# Side-chain swaps in an antibody Fv against a DUF2508 family protein

The target is a DUF2508 family protein from Chengkuizengella: MTSIQQYLSKFSSNAIDHDELLINEEVEKAKNDWIAAGEKFNYAVDKDEIDFAIFSWEAAEKRYEMLLRQAKELQITKLKK

The starting Fv, numbered sequentially along each chain: VH: EVQLVESGGGLVQPGGSLRLSCAASGFTSNILGMHWVRQAPGKGLEWVASILFYSGSTYYADSVKGRFTISADTSKNTAYLQMNSLRAEDTAVYYCAREQIPSGFRALDYWGQGTLVTVSS VL: DIQMTQSPSSLSASVGDRVTITCRASQSIGFDLAWYQQKPGKAPKLLIYSADTLQSGVPSRFSGSRSGTDFTLTISSLQPEDFATYYCQQRDDSDLWTFGQGTKVEIK

The predicted pose of the binder on its target:
């Protein structure tokens, strides 16, 4: 509760810095989700577990790739400024 | 106990063909992907090709595209590299290596011993 | 294509020295960078993945860091078994894998 309010107060000063912080945080979350899905794949044994792990892994991979593209576009925008 | 074993290397003339195999054994986890990485004598590492076991997707370095074909038998945890139209610059030790998550997150966490391919008249 | 520039190409050091090796990507690659150690006549060994995560079984004197597109491998106190060639590696958006040209660490 208190940590969220402290976190939000940091964003009052700069929209570009706020967007960059959110993208970096989302990239880290997506990376961790991708790792977790892969661990499920590594040790899945029955067919339903394997199928679920593969779908979860593919979804996490796509989200990670999407967020990396957004981060690259943000860096390009900062270079123009 | 845990092994990646490459085989099929040898001496071949330019324009010839070889088929490499990489057999994985002793692993208790599912393999995400298998890769071939080569190293010419005295040179650095060069990625050659990869195959993702779960999808069958394949990827190639530009230097081998159209000449090399990677394939897999996932029921045997074995990858293959068919090398055609071989050239002198293909002379190298060929390693197979596995991609595994999390310790192989877009990295190669276990490598075989390598098999030497020599392309020479 | 993403280009990896690894520096230095070689260095001489003594046991106990702090050693730093740098790999620069031509574009942002996030955390998709790994470090490998290779000794003569042997296959490479994964040291670090995801830029800063130590592979299981690798001594804690090895560490990795990222600053933008600059990635650093550090050996805090060089040991006799650390004399080897070190490579960085990344994967681009097109699923192409690229290694740096290598850094040979030699006995001074």
């Amino acid at each position: 509760m208190t940590s969220i309010q402290q976190y939000l107060s940091k964003f009052s000063s700069n929209a570009i810095d706020h967007d960059e912080l959110l993208i970096n945080e989302e990239v880290e979350k997506a990376k961790n989700d991708w790792i977790a899905a892969g661990e499920k794949f590594n040790y899945a044994v029955d067919k339903d577990e394997i199928d679920f792990a593969i779908f979860s892994w593919e979804a996490a991979e796509k989200r990670y790739e999407m967020l990396l593209r957004q981060a690259k576009e943000l860096q390009i925008t900062k270079l123009k400024k | 106990e845990v092994q990646l074993v490459e085989s099929g290397g040898g001496l071949v003339q330019p324009g010839g063909s070889l088929r490499l195999s990489c057999a994985a054994s002793g692993f208790t986890s599912n393999i995400l992907g298998m890769h071939w990485v080569r190293q010419a004598p005295g040179k650095g590492l060069e990625w050659v090709a990869s195959i993702l076991f779960y999808s069958g997707s394949t990827y190639y370095a530009d230097s081998v595209k159209g000449r090399f074909t990677i394939s897999a038998d996932t029921s045997k945890n074995t990858a293959y590299l068919q090398m055609n139209s071989l050239r002198a610059e293909d002379t190298a030790v060929y390693y197979c290596a596995r991609e595994q998550i999390p310790s192989g997150f877009r990295a190669l966490d276990y490598w075989g011993q390598g098999t030497l391919v020599t392309v020479s008249s | 294509d993403i280009q990896m520039t690894q520096s230095p190409s070689s260095l001489s050091a003594s046991v106990g020295d702090r050693v730093t090796i740098t790999c620069r990507a031509s574009q942002s690659i996030g955390f998709d960078l790994a470090w490998y150690q290779q000794k003569p006549g042997k296959a490479p060994k994964l040291l670090i993945y995801s830029a800063d995560t130590l592979q299981s079984g690798v001594p804690s004197r090895f560490s990795g860091s990222r600053s933008g597109t600059d990635f650093t491998l550090t050996i805090s106190s060089l040991q006799p078994e650390d004399f080897a060639t070190y490579y960085c590696q990344q994967r681009d958006d097109s699923d192409l894998w690229t290694f740096g040209q290598g850094t040979k660490v030699e006995i001074k």

All structures and outcomes here are computed rather than measured, so every statement about binding is a prediction.

Trial 1. Heavy Y54V, heavy R106K and light S28D together are predicted to diminish binding relative to the starting design, which stays the incumbent. In that design, heavy Y54 in CDR-H2 lies against target I54, W57 and E58. Heavy R106 in CDR-H3 rests on target W34 and forms salt bridges to E61 and E65, while light S28 only grazes target K72. The variant cannot be placed reliably, so its contacts are unknown. Valine gives up the ring's reach, and lysine keeps the charge but not the flat guanidinium group; either could matter.

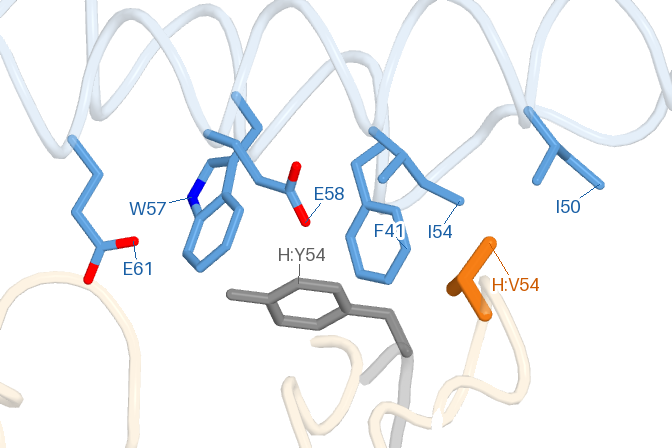
Heavy Y54V near target I54, W57 and E58, with the old side chain gray, the new one orange and the target's residues blue. The close-ups each come from a single predicted structure, whose polar contacts are dashed; only those that persist from model to model count as bonds in the text.

Trial 2. With heavy S103N and heavy L108I, both in CDR-H3, predicted affinity increases, and the pair enters the incumbent. Heavy S103 has no consistent contact, whereas the longer asparagine just reaches target I35 and E39. Heavy 108 stays off the target as either residue. Elsewhere, heavy F105 loses its packing on target K31, and light R91 its salt bridge to target E61. So faint a new contact hardly explains the gain. The pose seems to settle a little differently, with heavy R106 now lying on target W57.

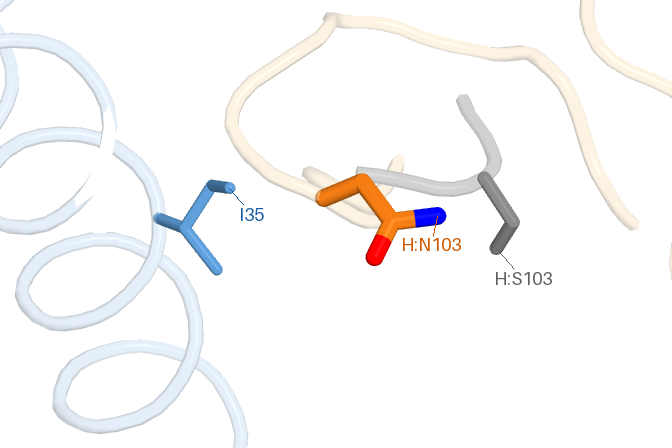
Heavy S103N beside target I35, with the old binder laid onto the new pose.

Trial 3. Combining heavy I101T, N103F and R106G is expected to reduce affinity sharply, and none is kept. In the incumbent, heavy I101 fits against target G38, F41 and W57, heavy R106 also meets W57, and heavy N103 skims target I35 and E39. No dependable pose emerges for the variant. Threonine puts a hydroxyl where a hydrocarbon side chain meets two aromatic rings, and glycine removes the arginine side chain while loosening the loop. Both are plausible liabilities, though the added phenylalanine cannot be cleared.

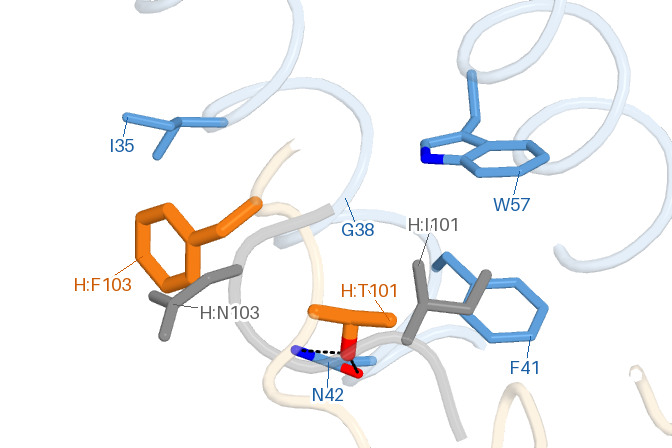
Heavy I101T and N103F, with target I35, G38, F41, N42 and W57.

Trial 4. Heavy L32Y, F53L and P102I are predicted to boost binding greatly, and all three are carried forward. Heavy L32 in CDR-H1 already touches target F41 and W57; tyrosine keeps both and extends to target I54. A broad ring suits this patch of aromatic and aliphatic side chains, and fuller coverage of it is the most visible explanation. Heavy 53 and 102 make no lasting target contact before or after. Still, removing a proline can reshape CDR-H3, so the tyrosine cannot take sole credit.

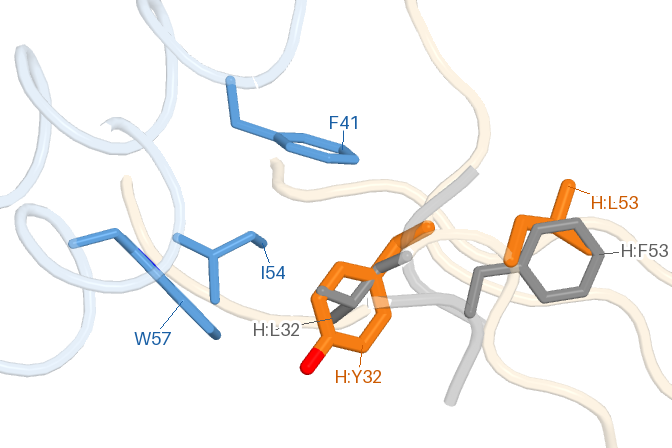
Heavy L32Y and F53L, with target F41, I54 and W57.

Trial 5. After heavy Y54I and N103R, the modelled interaction gets much weaker, and the incumbent stands. Heavy Y54 packs on target I54, and the isoleucine reaches target F41 and I50 as well. At heavy 103, arginine brushes target W34 and I35 just as asparagine does. The contacts therefore do not account for the loss. A branched side chain may fit less well than a flat ring, or the new charge may be unwelcome beside nonpolar residues. Touching more of the target is no guarantee of a better fit.

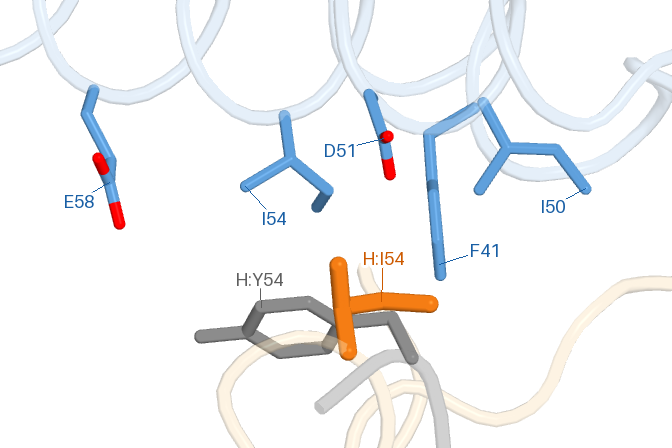
Heavy Y54I among target F41, I50, D51, I54 and E58.

Trial 6. Heavy A107V with light G30D is expected to enhance affinity, and both join the incumbent. Neither position, one in CDR-H3 and the other in CDR-L1, holds a steady contact with the target in either form, so any effect is presumably indirect. Valine might brace the base of its loop, and aspartate restricts the backbone more than glycine does while adding negative charge. The contacts do not tell us whether either effect is at work.

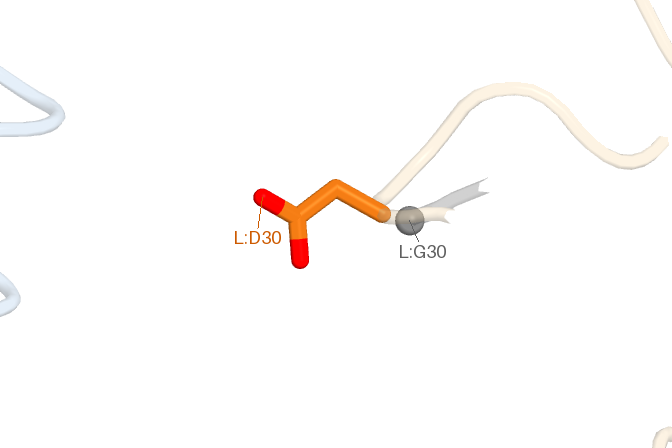
Light G30D, with no target residue close enough to be drawn.

Trial 7. For heavy Y32A and Y54W, predicted affinity decreases steeply, so both are dropped. Heavy Y32 spans target F41, I54 and W57, but alanine retains only F41. The tryptophan at heavy 54 keeps target I54 and picks up W57. The same target residues are thus still touched, only from a different position. The likeliest reading is that a larger ring on CDR-H2 cannot make up for the space left at heavy 32, although the tryptophan may carry a cost of its own.

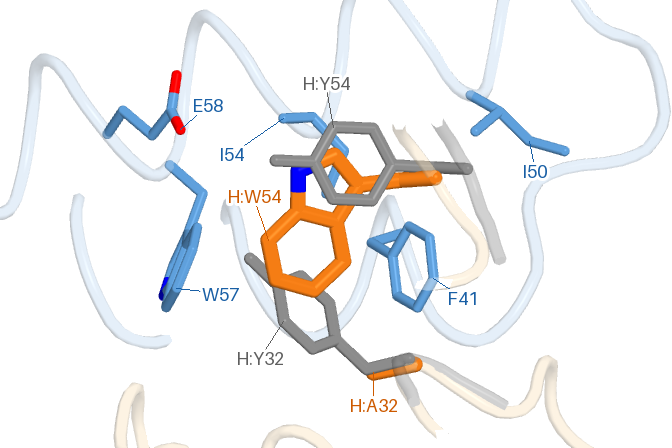
Heavy Y54W and Y32A, with target F41, I50, I54, W57 and E58.

Trial 8. Heavy N30Y, Q100H and I101L are predicted to diminish binding substantially, leaving the incumbent in place. Heavy N30 in CDR-H1 hydrogen-bonds to the backbone of target F41 and A44, in a loop-edge region at the end of a helix. Tyrosine loses both bonds, although it keeps the main-chain bond to target N42 and the packing on F41 and N42, and adds I50. Histidine at heavy 100 turns a glancing contact with target N42 into packing and a hydrogen bond. Leucine at heavy 101 reproduces the isoleucine's contacts, including its backbone bond to target N42. The lost asparagine bonds are the clearest suspect, since a short amide can satisfy backbone groups that a long ring overshoots.

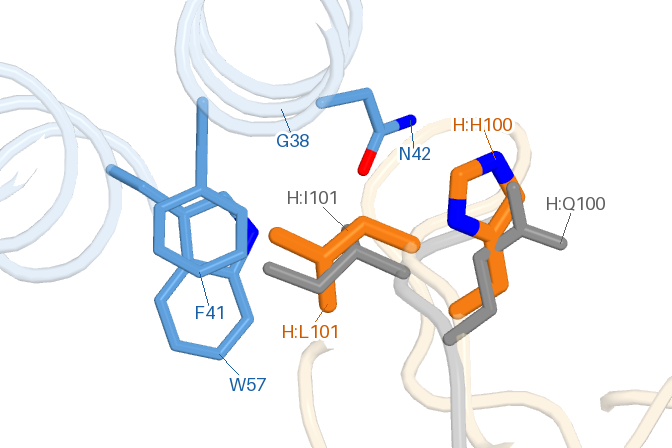
Heavy I101L and Q100H, with target G38, F41, N42 and W57.

Trial 9. Heavy N103T and F105Y leave predicted affinity essentially unchanged, and the incumbent is retained. Threonine has the same marginal contact with target W34 and I35 as asparagine, and tyrosine lies on W34 as phenylalanine does. Both swaps are conservative, keeping a small polar residue at heavy 103 and a ring at heavy 105. The extra hydroxyl on that ring finds no evident partner.

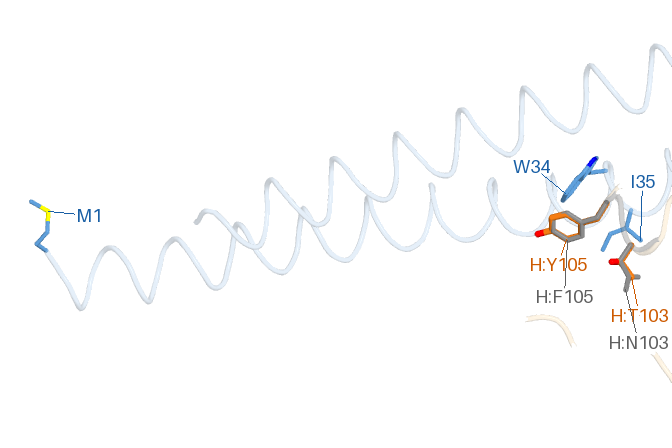
Heavy F105Y and N103T, with target M1, W34 and I35.

Trial 10. With heavy Y32W and G104R, the modelled interaction stays about as strong, and neither swap is adopted. Tryptophan covers the same target F41, I54 and W57 as tyrosine. Heavy G104 hydrogen-bonds through its backbone to target W34 and W57; arginine preserves those bonds and adds packing on target K31, W34 and I35, but brings its positive charge close to K31. Meanwhile heavy F105 comes off target W34, and heavy Y54 gains target F41 and I50. The gains and losses may simply cancel.

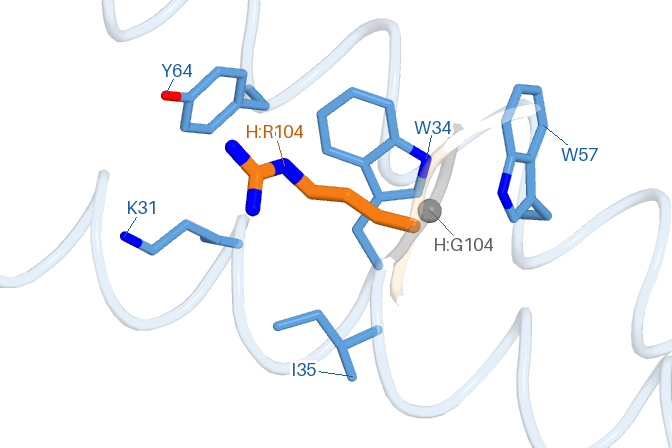
Heavy G104R, with target K31, W34, I35, W57 and Y64.

Trial 11. Heavy I31T, heavy R106Y and light F31H are expected to reduce affinity by a wide margin, and are discarded. In the incumbent, heavy I31 scarcely meets target F41 and light F31 has no regular contact, so heavy R106 on target W57 is the only firm contact at stake. The variant's placement is too uncertain to read. Arginine can lay its charged plane over a tryptophan ring, which neutral tyrosine cannot reproduce. This fits trials 1 and 3, though each changes other residues too.

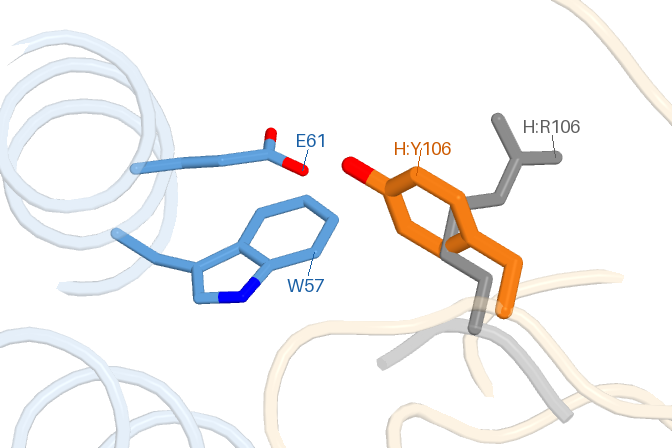
Heavy R106Y near target W57 and E61, with the variant laid onto the earlier design's pose.

Trial 12. Heavy S29N, heavy F105Y and light D52G are predicted to have little effect on binding, so the incumbent carries on. Asparagine at heavy 29 sits against target N42 and Y43 just as serine does, suggesting room for either small polar residue. Tyrosine at heavy 105 again keeps target W34, in line with trial 9. Light 52, in CDR-L2, engages the target in neither version.

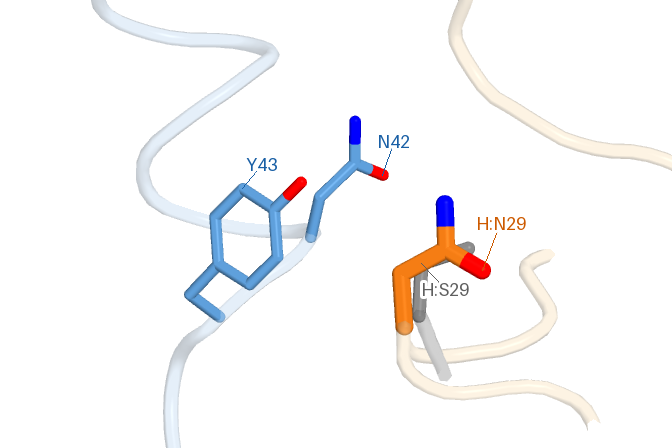
Heavy S29N beside target N42 and Y43.

Trial 13. Under heavy S29P, N30K and G104T, predicted affinity decreases markedly, and all three are set aside. Proline keeps target N42 but loses Y43. Lysine packs on target F41, A44 and I50 and still bonds to the A44 backbone, but the asparagine's bonds to F41 and N42 are gone. Threonine lies against target K31, W34 and I35, without the glycine's backbone bonds to W34 and W57. As in trial 10, heavy F105 leaves target W34 and heavy Y54 gains target F41 and I50. Because that trial keeps the hydrogen bonds and holds level, their loss in two loops is a reasonable explanation here.

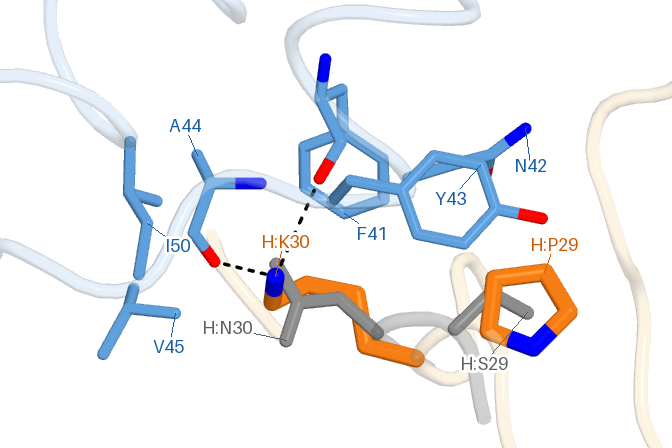
Heavy N30K and S29P, with target F41, N42, Y43, A44, V45 and I50.

Trial 14. Heavy Y32V, heavy N103Y and light F31L make the modelled interaction far weaker, and the incumbent is unchanged. The variant yields no trustworthy pose. Valine is probably too short to cover target F41, I54 and W57 as heavy Y32 does, echoing the alanine of trial 7. Tyrosine also adds bulk where heavy N103 only skirts target W34 and I35, and may contribute. Light F31 has no stable target contact to lose.

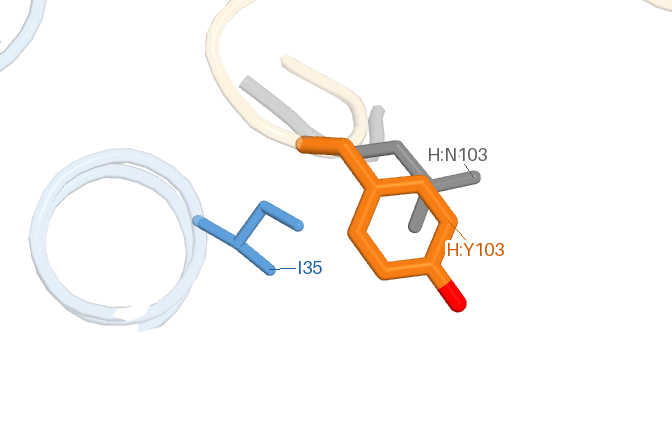
Heavy N103Y near target I35, with the variant laid onto the earlier design's pose.

Trial 15. Heavy I31V with Q100R is predicted to diminish binding, and the pair is not kept. Before and after, heavy 31 makes only slight contact with target F41, and heavy 100 with target N42. These contacts offer no explanation, though a smaller residue in CDR-H1 or a new charge in CDR-H3 could disturb the loops themselves.

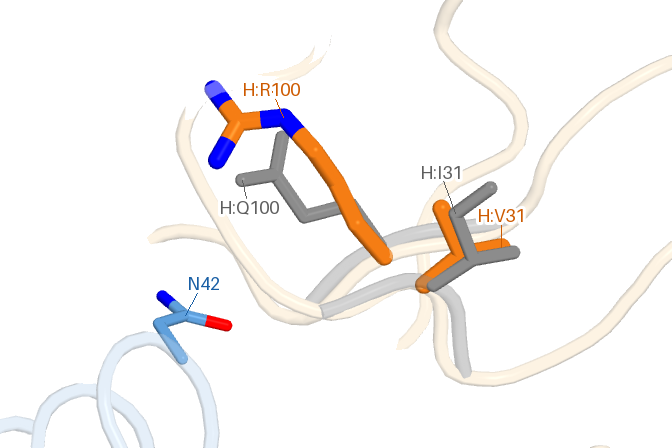
Heavy I31V and Q100R near target N42.

The best design overall is the incumbent from trial 6, carrying heavy L32Y, F53L, P102I, S103N, A107V and L108I, and light G30D. It is predicted to bind far more strongly than the start, with moderate confidence in the modelled interface.

Its sequence is: VH: EVQLVESGGGLVQPGGSLRLSCAASGFTSNIYGMHWVRQAPGKGLEWVASILLYSGSTYYADSVKGRFTISADTSKNTAYLQMNSLRAEDTAVYYCAREQIINGFRVIDYWGQGTLVTVSS VL: DIQMTQSPSSLSASVGDRVTITCRASQSIDFDLAWYQQKPGKAPKLLIYSADTLQSGVPSRFSGSRSGTDFTLTISSLQPEDFATYYCQQRDDSDLWTFGQGTKVEIK

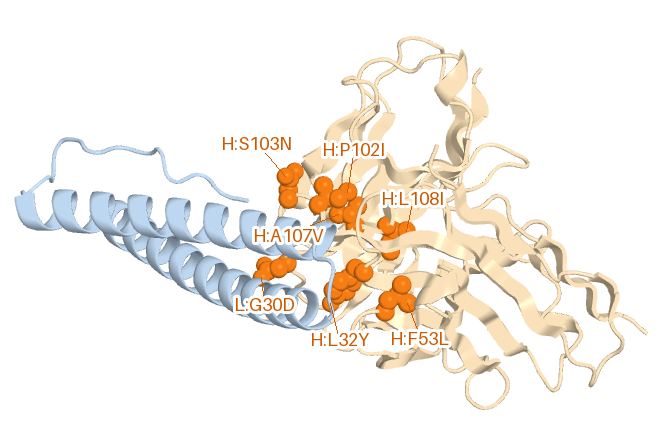
The whole final complex, with the target pale blue, the binder pale orange and side chains that differ from the start as orange spheres.

The predictions favor a binder whose heavy chain covers the target's helical patch of W34, G38, F41, I54 and W57 and hydrogen-bonds to the backbone from F41 to A44. They favor a large aromatic at heavy 32, tyrosine or perhaps tryptophan, with tyrosine at heavy 54 and isoleucine at heavy 101 alongside. Asparagine at heavy 30 and the backbone at heavy 101 and 104 supply the hydrogen bonds. Phenylalanine or tyrosine at heavy 105 suits target W34, arginine at heavy 106 suits target W57, and small polar residues suit heavy 29 and 103.

The predictions argue against shrinking heavy 32, replacing heavy N30, Y54 or R106, putting bulk at heavy 103, and trading hydrogen bonds for extra packing. Since every trial combines swaps, these preferences are inferences from the pattern across variants, and none is established for a single residue.